The target is the bacterial Rz1 lytic protein: MTVLPLMLLVLSLTGCGSTKTEYVSAPHVPIPASLTADCPIPDIPDKMTWGDIAEYNIELMSVIKACNLDKRAIREIEAERVK

The starting binder is an antibody Fv, its heavy chain (HC) and light chain (LC) each numbered sequentially: VH: EVQLVQSGAEVKKPGASVKVSCKASGYTFTSYWMYWVRQAPGQGLEWIGEILPYNGATNFNEKFKSRATLTVDTSTSTAYLELSSLRSEDTAVYYCARRLFPTYWGQGTLVTVSS VL: DIQMTQSPSSLSASVGDRVTITCKASQNINSRLAWFQQKPGKAPKGLIYSASSLQSGVPSRFSGSGSGTDFTLTISSLQPEDFATYYCQQKYSTPWTFGQGTKVEIK

This is the structural model for those sequences.
């Protein structure tokens, strides 16, 4: 029994046990903080005529539409994660 | 008090680009659409496009869409219009304006395109 | 694109006159119309929104009317500070187009 073959066998066994094959799922893409920010709201005047309310409502709908682009971007990120 | 303060007059050659700034103060910059309008000498008003500083969403007049870029820097409350491939027909005063009533306008920036 | 046509292109009037400017849209824009005043070397100033609603701080001698395709700006008694160019703008659909303007001059 030679010391060298036994030492090589022992080193092979320890090397095998100490190195794991990394089965890492694809790293998830972090959701950018800007996409999770609250939707902006234009300032609400202290007094509004009925005409002012109608104009504000249309503008608010436009801001909501733009904010929904961020919601879609989040959904697209999440869809990529589950593939 | 709402204020929109624009950068100074520019002289450019055909084929160059120009970048006009509009610094906003006195309101929540990210919550209001900012739009850009131009006026050639002795001519009427022409809408270029708009940006929501919150997330950079834009709408453009198709006439300008290929040459105009709208950006914002929310840290300085500043909106930018960049117009590329300038021609003599692009000589105009360029205005920024905040959309919601009352609409507030910048003082205008004269851009002159000449050989 | 929605075309906005103003009439007249220019007019001469005296202080105290009643002035009427019209604006015609190429399609129905409901009441989505604004009026602006512009003096030489100055940015436009809002007067009327939603066809007939007076902006805060605008004198009551200014009024707007109309809906659909035909709109009118009226100055009931012209003042010296009212000599300017007036524009309509539709806010119904992009691009937000303007009329060509109406210049109001001293007679």
């Amino acid at each position: 029994m030679t010391v060298l073959p036994l030492m090589l066998l022992v080193l092979s066994l320890t090397g095998c046990g100490s190195t794991k094959t990394e089965y890492v799922s694809a790293p998830h893409v972090p959701i950018p903080a800007s996409l999770t920010a609250d939707c902006p709201i234009p300032d609400i005047p202290d007094k509004m005529t009925w005409g002012d309310i109608a104009e504000y409502n249309i503008e608010l709908m436009s801001v909501i539409k733009a904010c929904n682009l961020d919601k879609r971007a989040i959904r697209e990120i999440e869809a990529e994660r589950v593939k | 008090e709402v204020q929109l303060v624009q950068s100074g007059a520019e002289v450019k050659k055909p084929g160059a680009s120009v970048k006009v700034s509009c610094k906003a103060s006195g309101y929540t910059f990210t919550s209001y659409w900012m739009y850009w309008v131009r006026q050639a000498p002795g001519q009427g008003l022409e809408w270029i496009g708009e940006i929501l500083p919150y997330n950079g969403a834009t709408n453009f007049n198709e006439k300008f869409k290929s040459r105009a870029t709208l950006t914002v820097d929310t840290s300085t409350s500043t909106a930018y219009l960049e117009l590329s491939s300038l021609r003599s027909e692009d000589t105009a005063v360029y205005y920024c304006a905040r959309r919601l009533f009352p609409t507030y306008w910048g003082q205008g920036t004269l851009v002159t395109v000449s050989s | 694109d929605i075309q906005m046509t103003q009439s007249p292109s220019s007019l001469s009037a005296s202080v105290g006159d009643r002035v009427t400017i019209t604006c015609k849209a190429s399609q129905n824009i409901n009441s989505r119309l604004a009026w602006f005043q512009q003096k030489p070397g100055k940015a436009p100033k809002g007067l009327i929104y939603s066809a007939s609603s007076l902006q805060s701080g605008v004198p009551s001698r200014f009024s707007g009317s109309g809906s659909g395709t035909d709109f009118t700006l009226t100055i009931s008694s012209l003042q010296p500070e009212d000599f300017a160019t007036y524009y309509c703008q539709q806010k119904y659909s992009t691009p937000w187009t303007f009329g060509q303007g109406t210049k109001v001059e001293i007679k």

None of these binders has been made or tested, and every structure and binding effect is a computed prediction.

## HC Arg99→Lys

What happens when HC Arg99→Lys swaps one positive side chain for another in CDR-H3? The variant outperforms the starting design in silico and becomes the baseline. HC Lys99 still lies against the target's Glu59 but lacks arginine's salt bridge to it, while HC Phe101 gains contact with target Pro45. That extra packing may help, though the contacts do not clearly explain the gain.

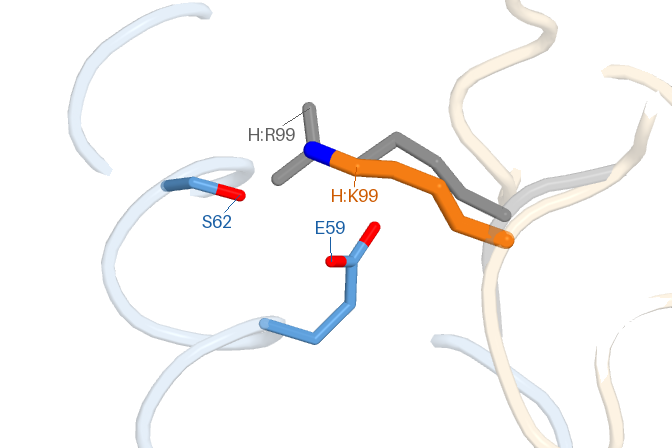
HC Arg99→Lys beside target Glu59 and Ser62, with the old side chain gray, the new one orange and target residues blue. Throughout, dashed lines are the polar contacts of just the one model drawn; the text goes by what most predictions agree on, which may be fewer bonds.

## HC Phe101→Arg

How does HC Phe101→Arg, in the same loop, affect the design? It is predicted to bind more weakly, so phenylalanine stays. The ring rests against target Pro45, Met48, Asp52, Glu55 and Tyr56, where a loop meets helix. Arginine forms a salt bridge with Asp52 but gives up the rest. Broad packing seems to be worth more here than a charge pair.

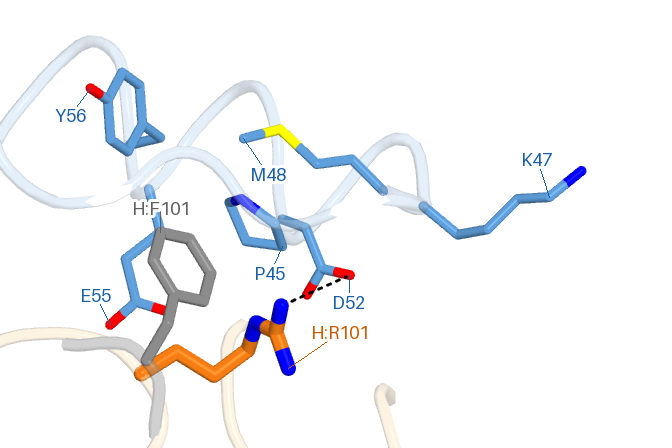
HC Phe101→Arg with target Pro45, Lys47, Met48, Asp52, Glu55 and Tyr56.

## HC Leu100→Asn

What does HC Leu100→Asn do next door? This variant is a poorer predicted binder and is set aside. Leucine packs against target Glu55 and Glu59. Asparagine trades that for a hydrogen bond to Glu59, and LC Tyr49 also loses touch with Glu55. Glutamate has a nonpolar stem beneath its charged tip, which leucine probably covers better.

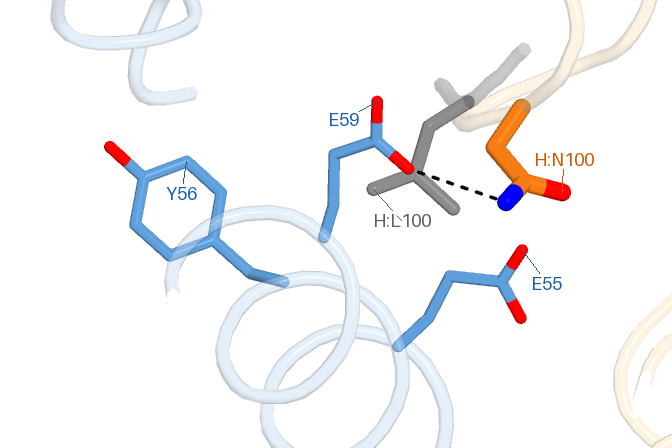
HC Leu100→Asn with target Glu55, Tyr56 and Glu59.

## HC positions 32, 33 and 101

What follows from combining HC Tyr32→Ser and HC Trp33→Lys in CDR-H1 with HC Phe101→Thr? The variant underperforms badly in silico, and the baseline stands. In the baseline, HC Tyr32 meets target Pro42 and Asp43, HC Trp33 meets Ser62 and Ala66, and HC Phe101 covers its patch around Tyr56. The variant cannot be placed reliably on the target. Losing so much aromatic surface is a plausible cause, but no one change can be blamed.

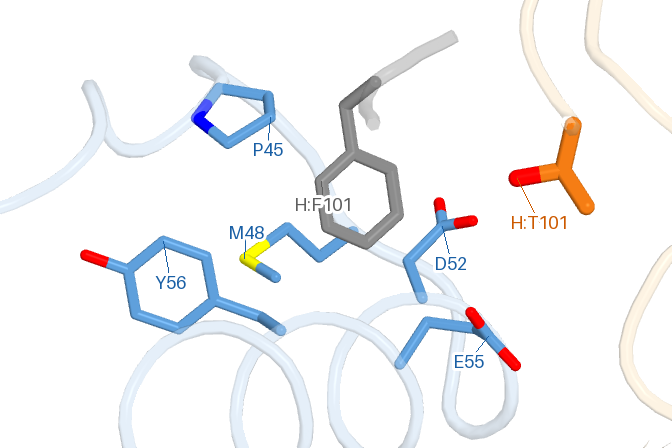
HC Phe101→Thr, laid onto the baseline's pose, with target Pro45, Met48, Asp52, Glu55 and Tyr56.

## HC Tyr32→Phe

Does removing a hydroxyl through HC Tyr32→Phe matter? The change is predicted to be tolerated, with no clear gain, so tyrosine remains. Phenylalanine keeps the packing on target Pro42 and Asp43 but loses the hydrogen bonds to Asp43's side chain and backbone. Meanwhile, the backbone of HC Thr28 bonds to Asp43, and HC Asn55 settles against target Asp70. These gains may offset the loss.

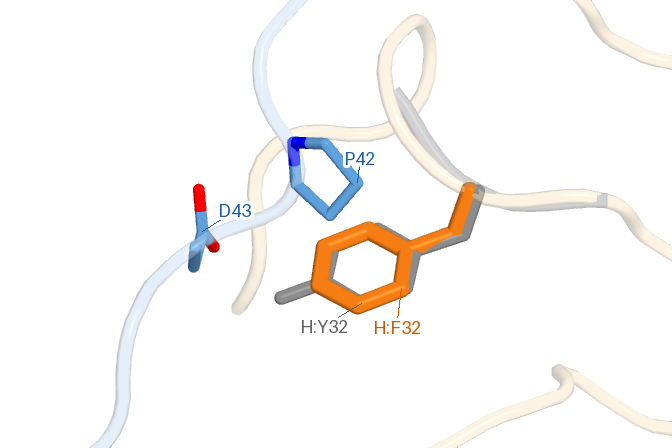
HC Tyr32→Phe with target Pro42 and Asp43.

## HC positions 31, 32 and 101

How do HC Ser31→Leu, HC Tyr32→Phe and HC Phe101→Tyr fare together? They are predicted to be severely damaging, and none is kept. No dependable binding pose emerges. Leucine cannot make HC Ser31's side-chain hydrogen bond to the backbone of target Ile41, and tyrosine adds a hydroxyl to the closely packed HC Phe101 ring. Since HC Tyr32→Phe was tolerated alone, suspicion falls on the other changes or on the combination.

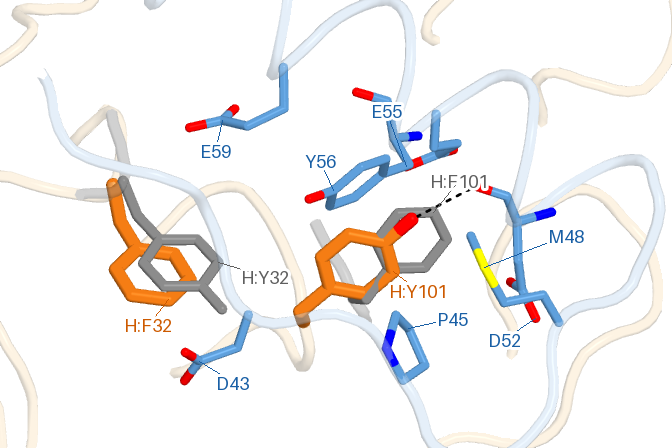
HC Phe101→Tyr and HC Tyr32→Phe with target Asp43, Pro45, Met48, Asp52, Glu55, Tyr56 and Glu59.

## HC Tyr32→His

What about a smaller, polar ring, as in HC Tyr32→His? This variant is predicted to bind more tightly and takes over as the baseline. Histidine keeps the packing on target Pro42 and Asp43 and the hydrogen bond to Asp43's backbone, losing the bond to its side chain. The HC Thr28 backbone again reaches Asp43. A compact ring that both packs and hydrogen-bonds appears to suit this target loop.

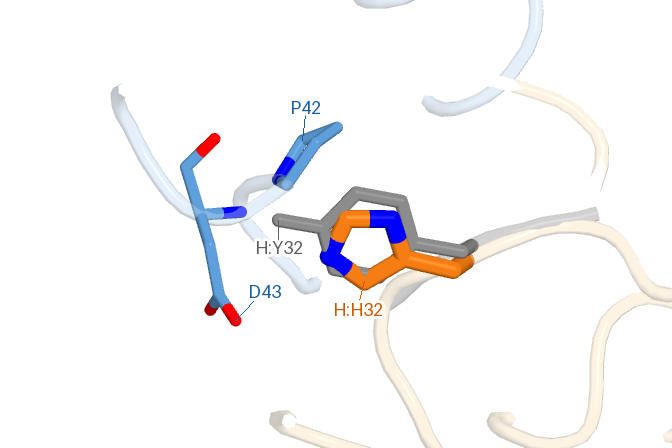
HC Tyr32→His with target Pro42 and Asp43.

## LC Tyr49→Leu

How does the framework change LC Tyr49→Leu play out? It is predicted to be advantageous and is carried forward. Tyrosine touches and hydrogen-bonds to target Asp52, whereas leucine packs against Glu55. Nearby, LC Ser53 gains a hydrogen bond to target Thr49. The shorter side chain may let CDR-L2 sit more comfortably against the target.

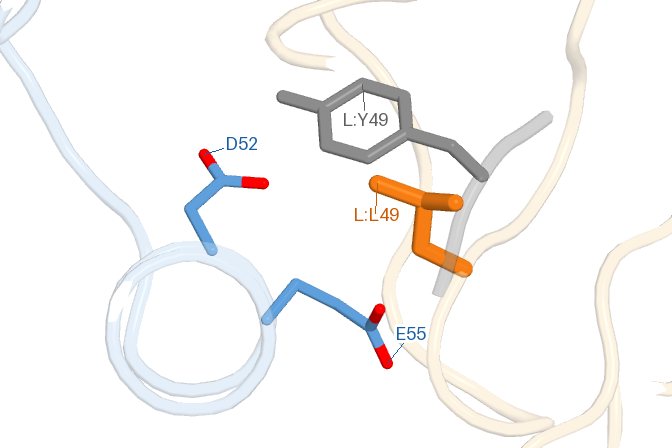
LC Tyr49→Leu with target Asp52 and Glu55.

## HC positions 52 and 54, LC position 53

What comes of HC Leu52→Ser and HC Tyr54→Phe in CDR-H2, together with LC Ser53→Thr? The result is a far poorer predicted binder, and the baseline is unchanged. In the baseline, HC Leu52 touches target Val63, and LC Ser53 bonds to Thr49. HC Tyr54 packs on Asp38, Cys39, Pro40 and Cys67, and hydrogen-bonds to Asp70 and the backbone of Ala37 and Asp38. The variant's placement is too uncertain to read. Lost nonpolar bulk or the missing tyrosine hydroxyl could matter, but the effects cannot be separated.

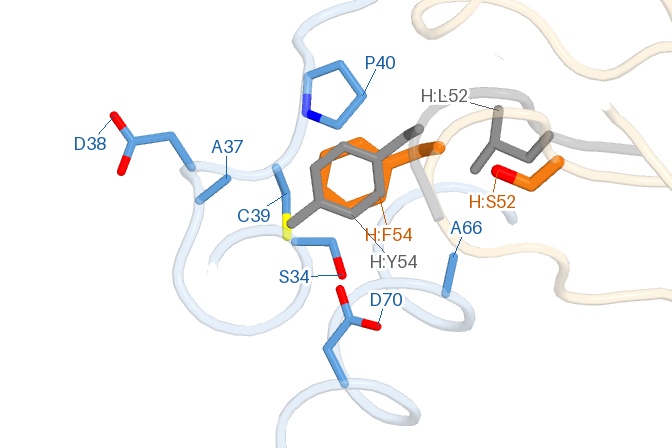
HC Tyr54→Phe and HC Leu52→Ser with target Ser34, Ala37, Asp38, Cys39, Pro40, Ala66 and Asp70.

## HC Trp33→Lys

What does HC Trp33→Lys do on its own? Predicted binding is much weaker, so tryptophan stays. Lysine preserves the hydrogen bond to target Ser62 but not the packing on Ala66. CDR-H2 loosens too: HC Tyr54 loses its contact with target Cys67 and its bond to the Asp38 backbone, and HC Asn55 loses its bond to Asp70. The broad, rigid ring probably supports the neighboring loop as well as covering the helix.

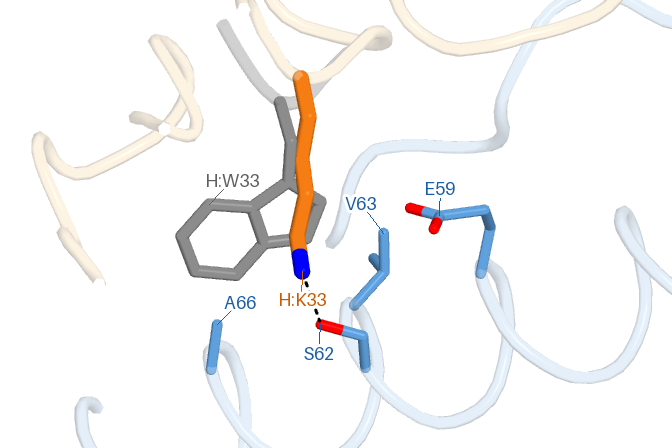
HC Trp33→Lys with target Glu59, Ser62, Val63 and Ala66.

## LC Arg32→Lys

How does LC Arg32→Lys in CDR-L1 compare with the baseline? It underperforms in silico and is dropped. Lysine still touches target Ile58, but arginine's salt bridge to Glu55 disappears, as does the hydrogen bond from LC Ser50 to Glu55. New contacts, from HC Trp33 to target Glu59 and LC Lys91 to Glu55, apparently do not compensate. Keeping the charge does not guarantee keeping the interaction.

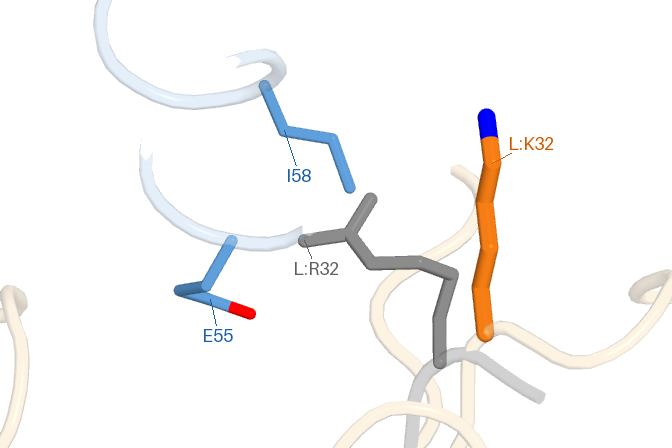
LC Arg32→Lys with target Glu55 and Ile58.

## HC His32→Lys

What is the effect of HC His32→Lys? It is predicted to be highly damaging, and histidine is retained. Lysine packs on target Pro42 and Asp43, but loses the bond to Asp43's backbone and forms no salt bridge there. HC Trp33 gains a backbone bond to target Glu59, yet HC Ser31 loses its bond to Ile41, HC Lys99 the salt bridge it makes to Glu59 in this baseline, and LC Ser50 its bond to Glu55. A ring at this position may steady the wider interface.

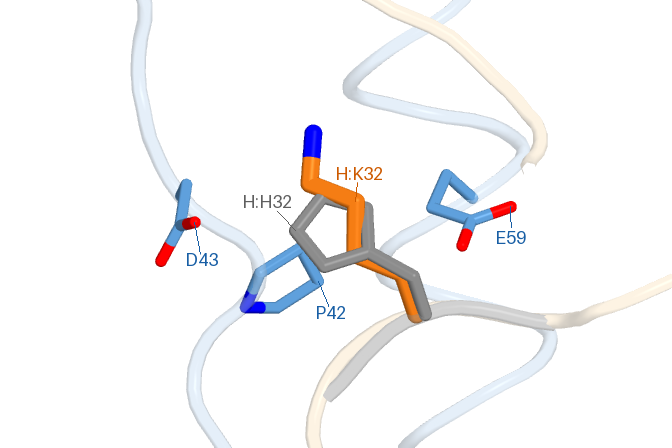
HC His32→Lys with target Pro42, Asp43 and Glu59.

## LC Arg32→Met

What if LC Arg32→Met removes the charge altogether? The variant performs about as well as the baseline in silico, and arginine stays. Methionine keeps the contact with target Ile58 without the Glu55 salt bridge. The HC Lys99 bridge to Glu59 and LC Ser50 bond to Glu55 also go, while HC Trp33 and HC Asn55 gain packing on target Glu59 and Asp70, respectively. Arginine's bridge therefore seems dispensable. Methionine may suit nonpolar Ile58 better than lysine does, though the contacts leave this unsettled.

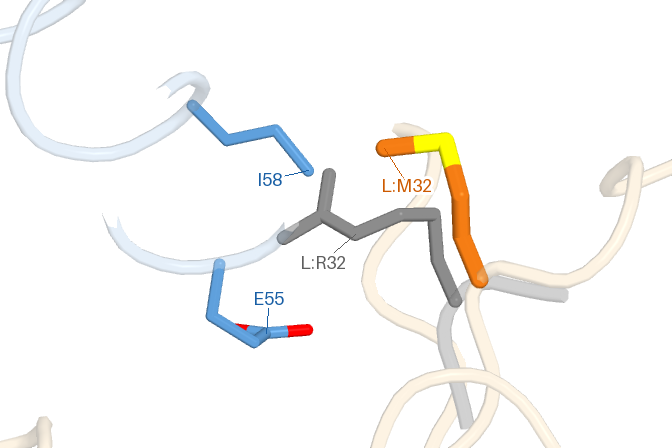
LC Arg32→Met with target Glu55 and Ile58.

## HC positions 54, 99 and 103

Where do HC Tyr54→His, HC Lys99→Arg and HC Thr103→Gln lead together? The variant is a better predicted binder, and all three changes enter the baseline. HC His54 keeps the packing on target Pro40 and the hydrogen bond to Asp70, shedding tyrosine's other contacts. The restored HC Arg99 holds the Glu59 salt bridge and adds a bond to target Ser62. Neither residue at HC position 103 makes lasting contact with the target. HC Asn55 gains packing on Asp70, while HC Leu100 leaves Glu55. No single change can take the credit, especially as lysine earlier beat arginine at HC position 99.

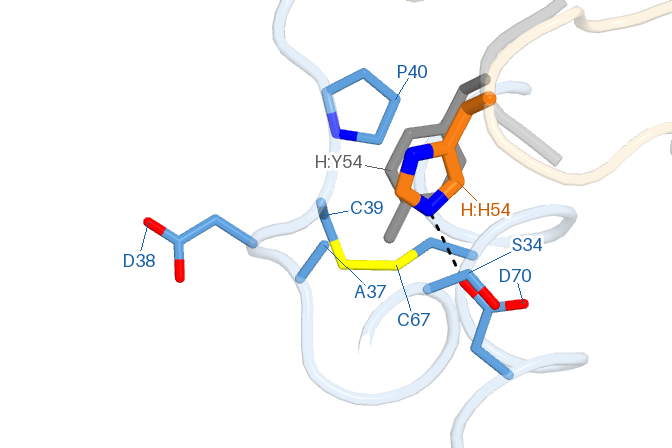
HC Tyr54→His with target Ser34, Ala37, Asp38, Cys39, Pro40, Cys67 and Asp70.

## LC Lys91→Tyr

How does the design respond to LC Lys91→Tyr in CDR-L3? It is predicted to bind far more weakly, so lysine remains. Its salt bridge to target Glu55 gives way to a hydrogen bond and packing from tyrosine. Elsewhere, HC Arg99 loses target Ser62, HC Leu100 loses Tyr56 and LC Ser53 loses Thr49. Both the missing charge and the ring's bulk may contribute.

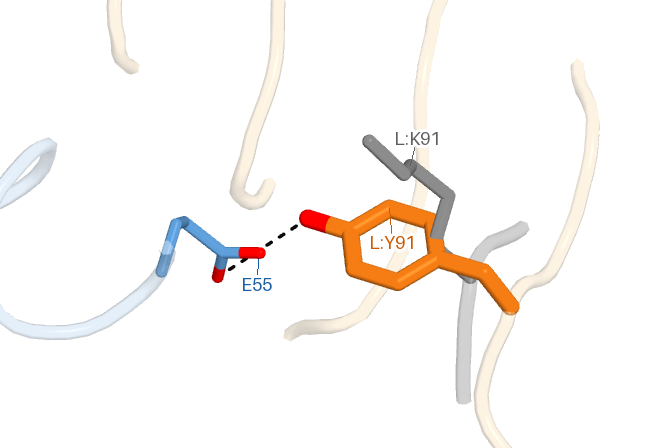
LC Lys91→Tyr with target Glu55.

## HC Phe101→Leu

What happens when HC Phe101→Leu puts an aliphatic side chain in place of the ring? The variant underperforms in silico and is not kept. Leucine touches target Asp52, Glu55 and Tyr56 but falls short of Pro45 and Met48, and HC Leu100 loses contact with Tyr56. As with arginine, the cost probably comes from covering less of this patch.

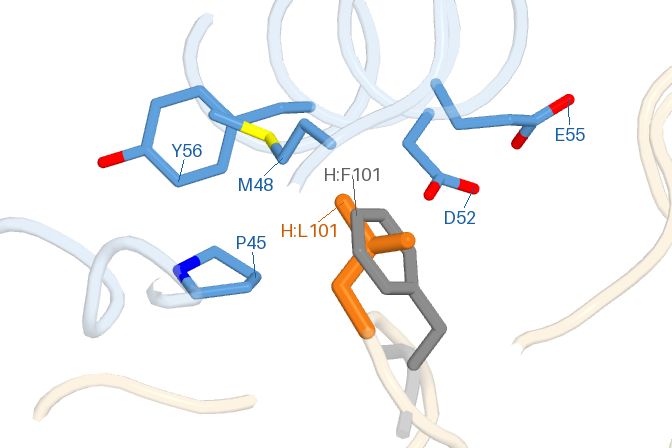
HC Phe101→Leu with target Pro45, Met48, Asp52, Glu55 and Tyr56.

## What this target wants

The best design carries HC Tyr32→His, HC Tyr54→His, HC Thr103→Gln and LC Tyr49→Leu. It far outperforms the starting design in silico, although its interface is modelled with only moderate confidence.

Its sequence is: VH: EVQLVQSGAEVKKPGASVKVSCKASGYTFTSHWMYWVRQAPGQGLEWIGEILPHNGATNFNEKFKSRATLTVDTSTSTAYLELSSLRSEDTAVYYCARRLFPQYWGQGTLVTVSS VL: DIQMTQSPSSLSASVGDRVTITCKASQNINSRLAWFQQKPGKAPKGLILSASSLQSGVPSRFSGSGSGTDFTLTISSLQPEDFATYYCQQKYSTPWTFGQGTKVEIK

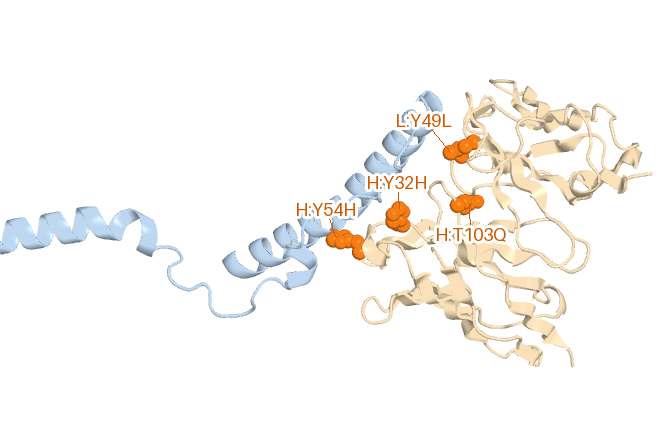
The whole final complex, with the target pale blue, the binder pale orange and side chains that differ from the start shown as orange spheres.

The predictions favor rings along the target's loop and helix: HC Phe101 spanning Pro45, Met48 and Tyr56, HC Trp33 at Ser62 and Ala66, and a compact HC His32 at Pro42 and Asp43. Near Pro40 and Asp70, HC position 54 accommodates histidine or tyrosine, both rings that can hydrogen-bond.

Along the acidic stretch of helix, they favor a mix of charge and nonpolar packing. LC Lys91 pairs with target Glu55, and arginine or lysine at HC position 99 faces Glu59. Leucine is preferred at HC position 100 and LC position 49, while LC position 32 accepts arginine or methionine beside target Ile58.

The changes to avoid, by these predictions, are lysine at HC positions 32 and 33 or LC position 32, arginine or leucine for HC Phe101, asparagine for HC Leu100, and tyrosine for LC Lys91. Acidic as this surface is, the predictions do not favor trading a well-packed ring for positive charge.